An arginine, with a second arginine directly beside it, gives this site its character: a patch of positive charge next to a largely nonpolar surface of leucine, methionine and proline. The target is a DUF6504 domain-containing protein from Actinomycetota, and the binder is a nanobody. All structures and binding changes described here are computational predictions, not observations.

Target sequence: MVTLIEEPVDVSAVFRGGRLRPTAFLWRGRRYDIRRVLGTYRLLKGRYLELHYSVMSDNPEVYELRFSTEGMSWSLVRVHSEG

Starting nanobody: QVQLQESGGGLVQAGGSLRLSCAASGTSSRILGMGWYRQAPGKEREFVAAIYDDGDTDYADSVKGRFTISRDNAKNTVYLQMNSLKPEDTAVYYCAVRTVRRSTLIHGLYWGQGTQVTVSS

Predicted complex (target, then binder):
């Protein structure tokens, strides 16, 4: 089951080995520490990249975060859940 | 459709050991990882341990150093060795298999039936 969210979120992130990696995000008043980045992909929107991260926290859900290089901002795009 | 066969639970005294196993079958999607969650009565299901397709492992802080996850790739089987068990480890342990469909990048999560682990003092 995939739920469309499309909400801005605050994200803690690091650069490691020259790559941007999110480490935690705040969504609707709750902190989600990222246990693992399960996948990434990039989209080109005009001349700007959007970097997508599928991440998991301690719960079973998968959160799809997007970093927009146009605004240098983060959003929660989708939540992937069991059924 | 992923099917999971769990085994290895039971009753054990504090300080004892158990080994859980979970075998996955019937999947056409790529398996990203396999692991366990646990749920004690009246509590939320919590992450315990996982092993991923690159061999990397992850553990909840509460079990680190006591539990070891491993995988037999040929059998799509994951094992959880639980040592130095404490009464607070008492829970139903659920095997979890995480998949992705390459064409859509949609993630799936599949659960076993659950295996009771009871640690008496």

Numbering runs sequentially along each chain rather than by an antibody scheme. Every substitution is made in the binder, on the incumbent, the best design so far.

## Round 1: Aromatic and charged contacts

Y52->A, R98->I and L105->V are combined. In CDR2, Y52 lies against target R36 and M56. In CDR3, R98 contacts target L38 and M56 and hydrogen-bonds to the P60 backbone, while L105 meets target Y41. The predicted binding outlook is strongly negative. No reliable pose emerges, and no single substitution can be blamed.

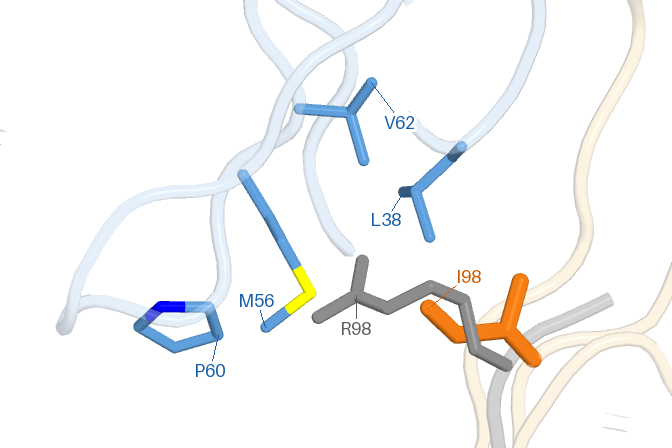
R98->I, overlaid on the earlier pose near target L38, M56, P60 and V62, with the old side chain gray, the new orange and target residues blue. Dashes in these pictures mark polar contacts in a single prediction; the discussion ignores those that don't recur across predictions.

## Round 2: Tryptophan in CDR2

D58->W replaces an aspartate that forms a salt bridge with target R35. The resulting sequence is predicted to bind far more loosely. The model cannot place it convincingly, plausibly because a bulky neutral ring cannot balance the arginine's charge.

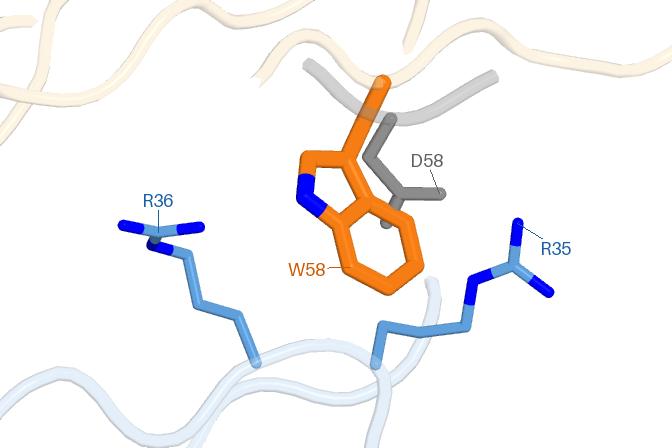
D58->W beside target R35 and R36.

## Round 3: Alanine in CDR1

L32->A shortens a leucine that only grazes target L38. According to the prediction, the binder becomes much worse at holding the target. No dependable complex results, which so faint a contact does not explain.

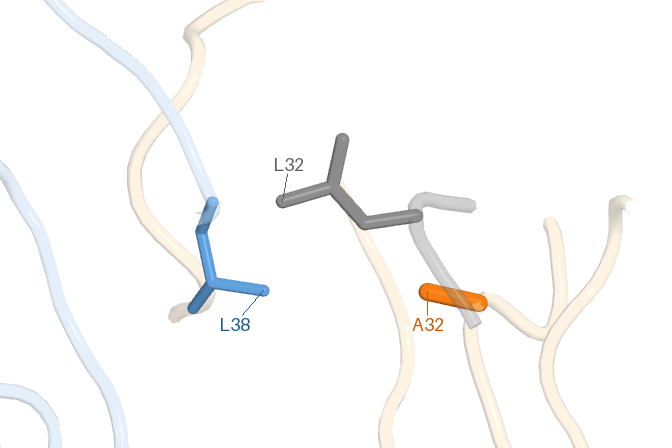
L32->A near target L38.

## Round 4: Across CDR2 and CDR3

D56->N, Y59->I and I106->R alter, respectively, a salt bridge to target R36, a residue whose backbone hydrogen-bonds to target R35, and a nonpolar contact with target V2. In our computational screen, the set weakens binding sharply. The pose is uncertain; placing a charge against valine is one possible cause.

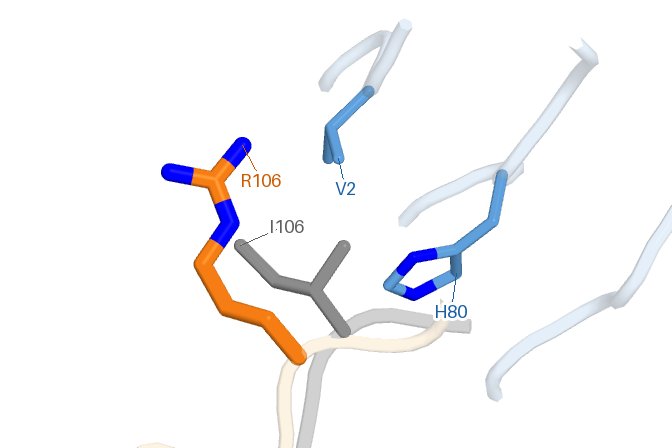
I106->R near target V2 and H80.

## Round 5: Facing both arginines

Y52->A and D58->W replace the ring against target R36 and M56 and the charged partner of target R35. The predicted association deteriorates severely. No credible pose is found, as with D58->W alone, so the alanine's effect remains unknown.

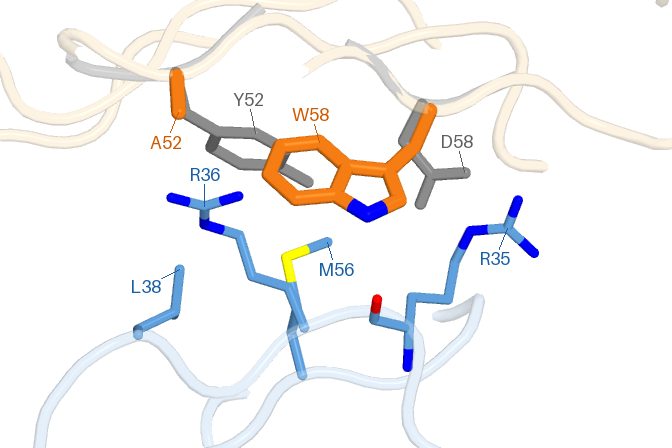
D58->W and Y52->A, overlaid on the earlier pose near target R35, R36, L38 and M56.

## Round 6: Leucine at 98

R98->L replaces the arginine that spans target L38 and M56 and bonds to the P60 backbone. The computed outlook for binding is very poor. The complex is left unresolved. Leucine suits nonpolar neighbours, but its side chain cannot donate a hydrogen bond, which may matter here.

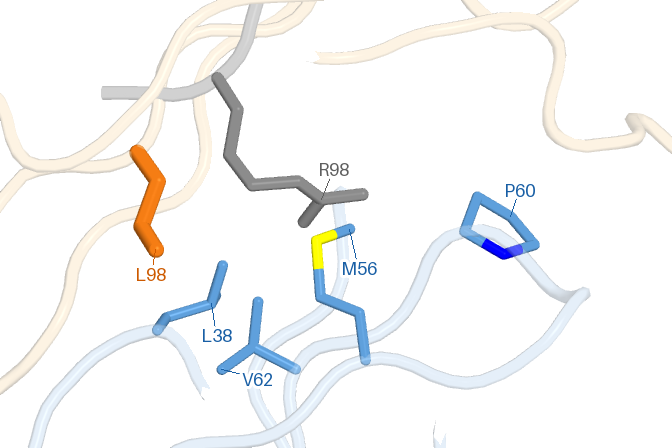
R98->L among target L38, M56, P60 and V62.

## Round 7: Phenylalanine in CDR1

L32->F enlarges the residue that brushes target L38. This sequence is expected to bind far more loosely, and the starting design remains the incumbent. There is no trustworthy pose to supply a reason.

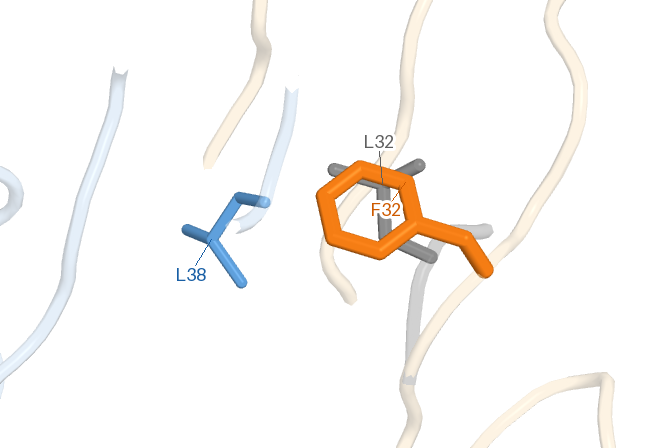
L32->F near target L38.

## Round 8: The middle of CDR3

L105->R and H107->F are paired. L105 touches target Y41; H107 sits among target L38, S54, V62 and H80, with a backbone hydrogen bond to H80. According to the prediction, the binder holds the target better, and this variant becomes the incumbent. Both new residues keep the same partners. Phenylalanine may suit the largely nonpolar pocket better, and arginine can lie along a tyrosine ring, but their contributions are not separated.

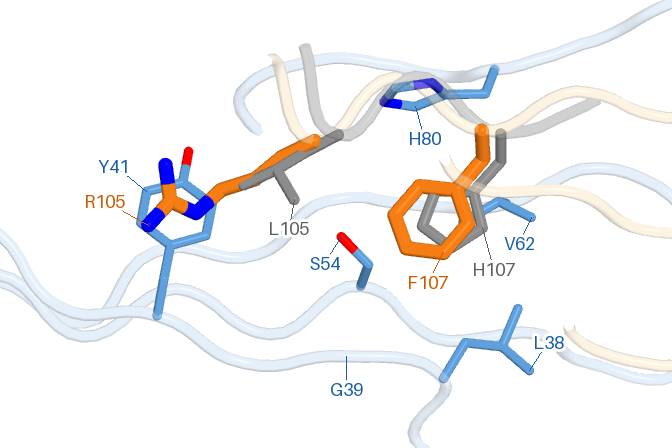
H107->F and L105->R near target L38, Y41, S54, V62 and H80.

## Round 9: Redistributing charge

D58->Y, R105->H and L109->K change the binder's partners for target R35, Y41 and P60, respectively. The screen predicts greatly weakened binding. No clear pose survives. Losing the salt bridge and setting lysine against proline are both plausible causes.

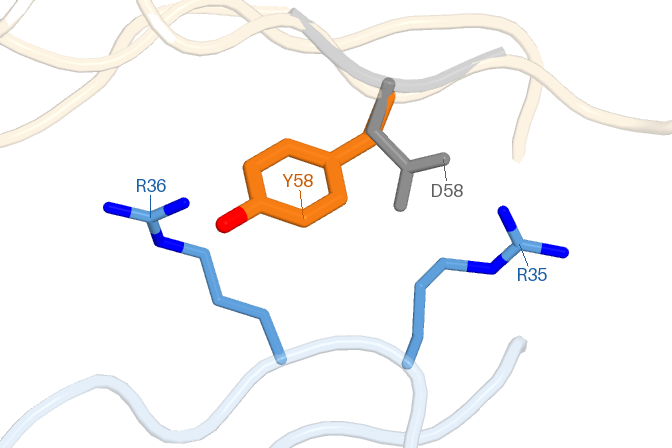
D58->Y, overlaid on the earlier pose beside target R35 and R36.

## Round 10: Asparagine at 58

D58->N keeps the shape of the residue paired with target R35 but removes its charge. The modelled association deteriorates. N58 finds no lasting partner, and binder F47 and Y59 also lose hold of R35. Together with the aromatic replacements, this suggests that the negative charge anchors the region.

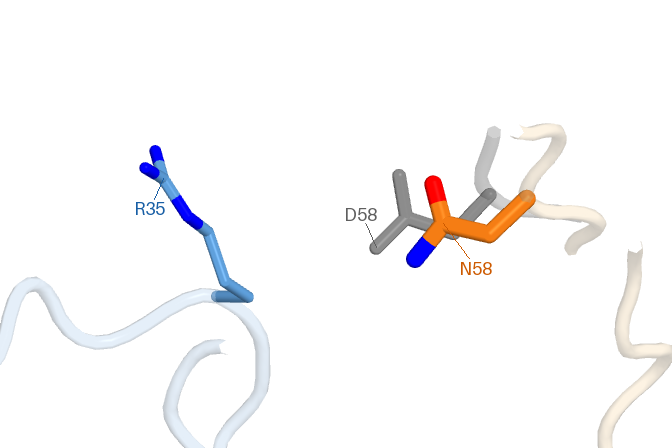
D58->N beside target R35.

## Round 11: Positions 32 and 59

L32->F, at the edge of target L38, accompanies Y59->K, where the backbone bonds to target R35. The predicted outlook is neutral, and the incumbent stays. F32 rests against L38, but K59 only skims R35 and binder D54 loses its salt bridge to target R36. Gains and losses may cancel; the contrast with round 7 suggests that phenylalanine's effect depends on the surrounding sequence.

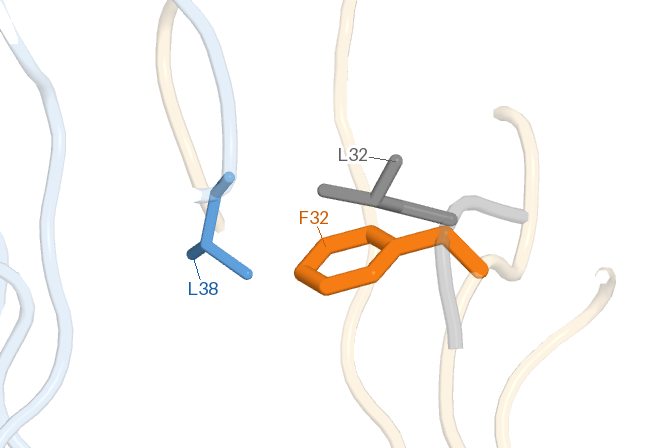
L32->F against target L38.

## Round 12: Tyrosine at 98

R98->Y replaces an arginine now contacting target M56 and bonding to the P60 backbone. The sequence is predicted to bind more tightly and becomes the incumbent. Y98 retains that bond while covering target L38, M56, P60 and V62. It probably combines nonpolar surface with the polar tip that leucine lacks. Elsewhere, binder D53 gains a salt bridge to target R36, while Y59 loses its bond to target R35.

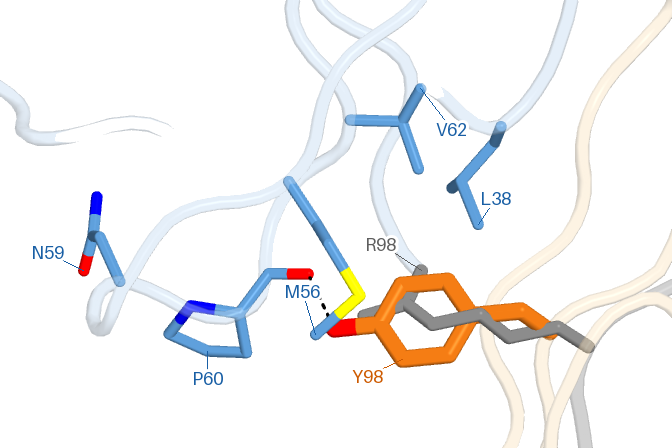
R98->Y among target L38, M56, P60 and V62.

## Round 13: The CDR3 rings

Y98->G and F107->K replace rings that share target L38 and V62 and also reach P60 and H80, respectively. According to the prediction, the binder is far worse at holding the target. No settled pose appears. Glycine would leave a gap and lysine would put charge in a nonpolar pocket; either might suffice.

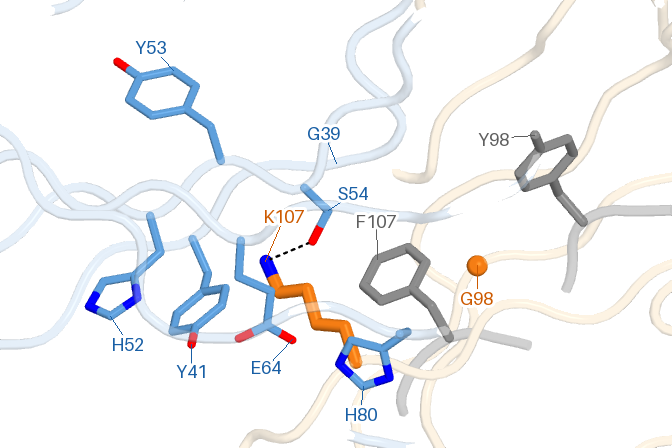
F107->K and Y98->G, shown with target Y41, S54 and H80.

## Round 14: Branching at 109

L109->I reshapes a contact with target P60. Our screen predicts essentially unchanged binding, and leucine is retained. I109 contacts target E61, V62 and S81 instead, apparently an even trade.

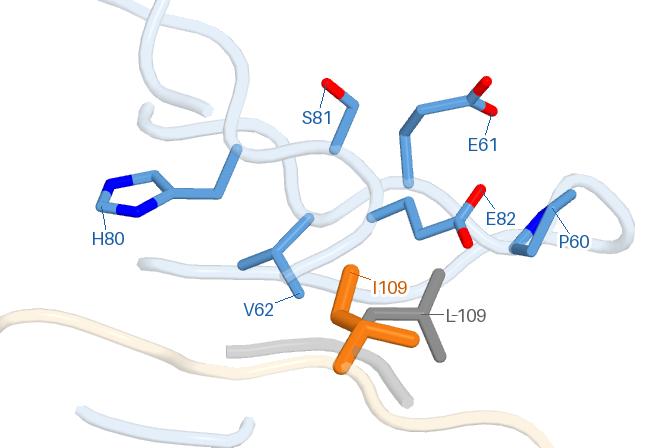
L109->I near target P60, E61, V62 and S81.

## Round 15: Positions 33 and 110

G33->A in CDR1 and Y110->H in CDR3 change residues with no persistent target contact. The predicted association improves, and both are carried forward. A33 remains out of contact and H110 grazes target G83. Binder L109 gains a backbone bond to G83 and D58 lies closer against target R35, although Y98 loses target L38 and F107 its bond to target H80. The benefit may be indirect, through loop shape.

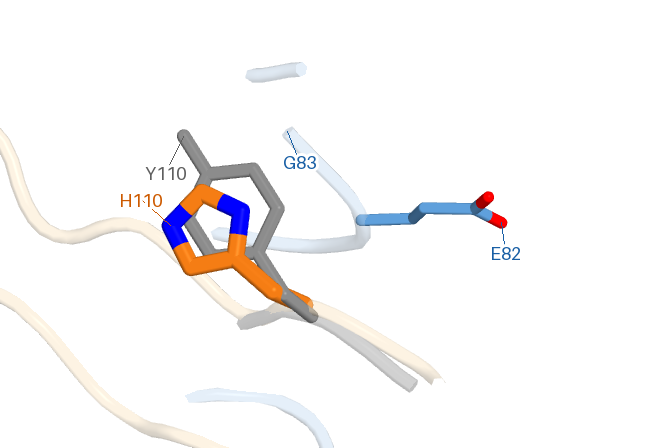
Y110->H near target E82 and G83.

## Round 16: Positions 56 and 108

D56->N and G108->F alter residues that, in this incumbent, lightly touch target R36 and G83, respectively. The computed binding outlook is neutral, so neither is kept. N56 remains marginal, F108 finds no stable partner, and binder F107 regains its bond to target H80. Neither side chain seems to add much.

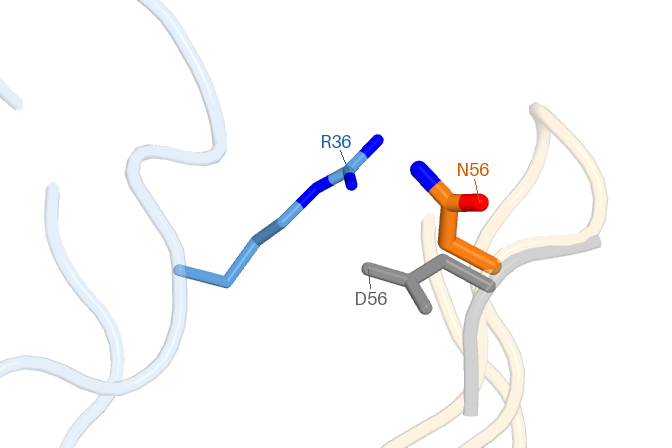
D56->N beside target R36.

## Round 17: Asparagine in CDR1

L32->N replaces a leucine now resting against target L38. The sequence is predicted to bind more tightly and takes over as incumbent. N32 keeps the contact and hydrogen-bonds to the L38 backbone, which the side chains of leucine, alanine and phenylalanine cannot do. This may steady the interface: binder Y52 also reaches L38, I106 meets target V2, and F107 bonds to target H80.

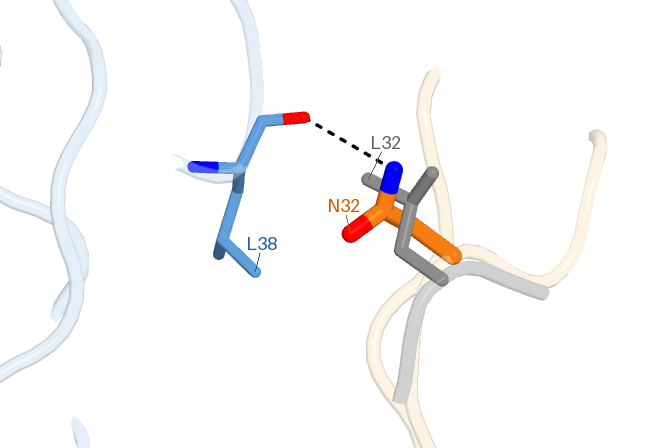
L32->N beside target L38.

## Round 18: Hydroxyl side chains

S28->T, G108->S and H110->Y are combined. In CDR1, S28 has no consistent target contact; G108 brushes target S81 and G83, and H110 brushes G83. The screen predicts stronger binding, and all are kept. T28 stays clear and S108 remains peripheral, but the restored Y110 lies against G83, and binder L109 adds a backbone bond to S81. Better backbone pairing may explain the gain, though no substitution is isolated.

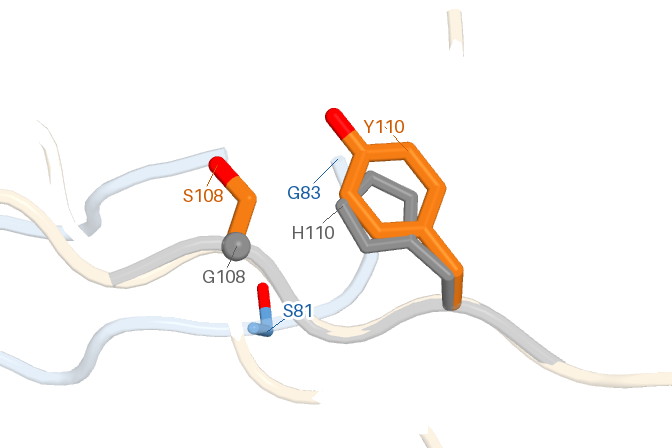
G108->S and H110->Y near target S81 and G83.

## The resulting design

The best design is that of round 18, carrying S28->T, L32->N, G33->A, R98->Y, L105->R, H107->F and G108->S. Its interface is confidently modelled, and it is predicted to bind far better than the start.

Final sequence: QVQLQESGGGLVQAGGSLRLSCAASGTTSRINAMGWYRQAPGKEREFVAAIYDDGDTDYADSVKGRFTISRDNAKNTVYLQMNSLKPEDTAVYYCAVYTVRRSTRIFSLYWGQGTQVTVSS

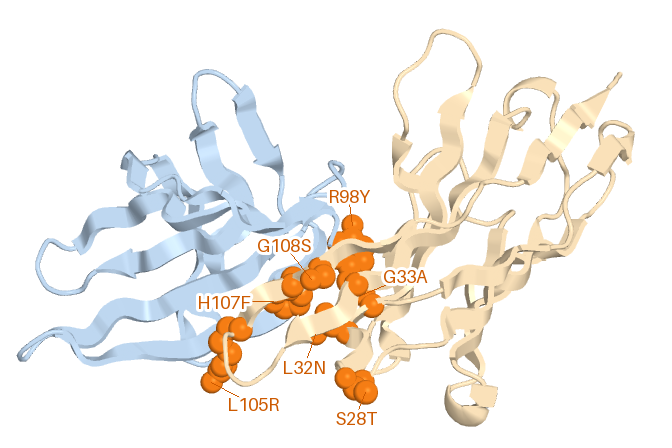
The final complex, with the target pale blue, the binder pale orange and side chains differing from the start as orange spheres.

The predictions favor an acidic CDR2 facing the target's arginines, above all aspartate at binder position 58 for R35, with D53, D54 and D56 around R36. The nonpolar surface of target L38, M56, P60 and V62 is best served by rings: tyrosine at 98, which also bonds to the P60 backbone, and probably phenylalanine at 107, supported by binder Y37, F47, Y52 and W111. Exposed target backbone offers further anchorage, to asparagine at binder 32 and to the CDR3 backbone along target R78, H80, S81 and G83.

The clearest things to avoid are a neutral residue at binder 58 and a purely aliphatic one at 98. Positive charge at 106, 107 or 109 is also suspect, although it appears only in combined substitutions.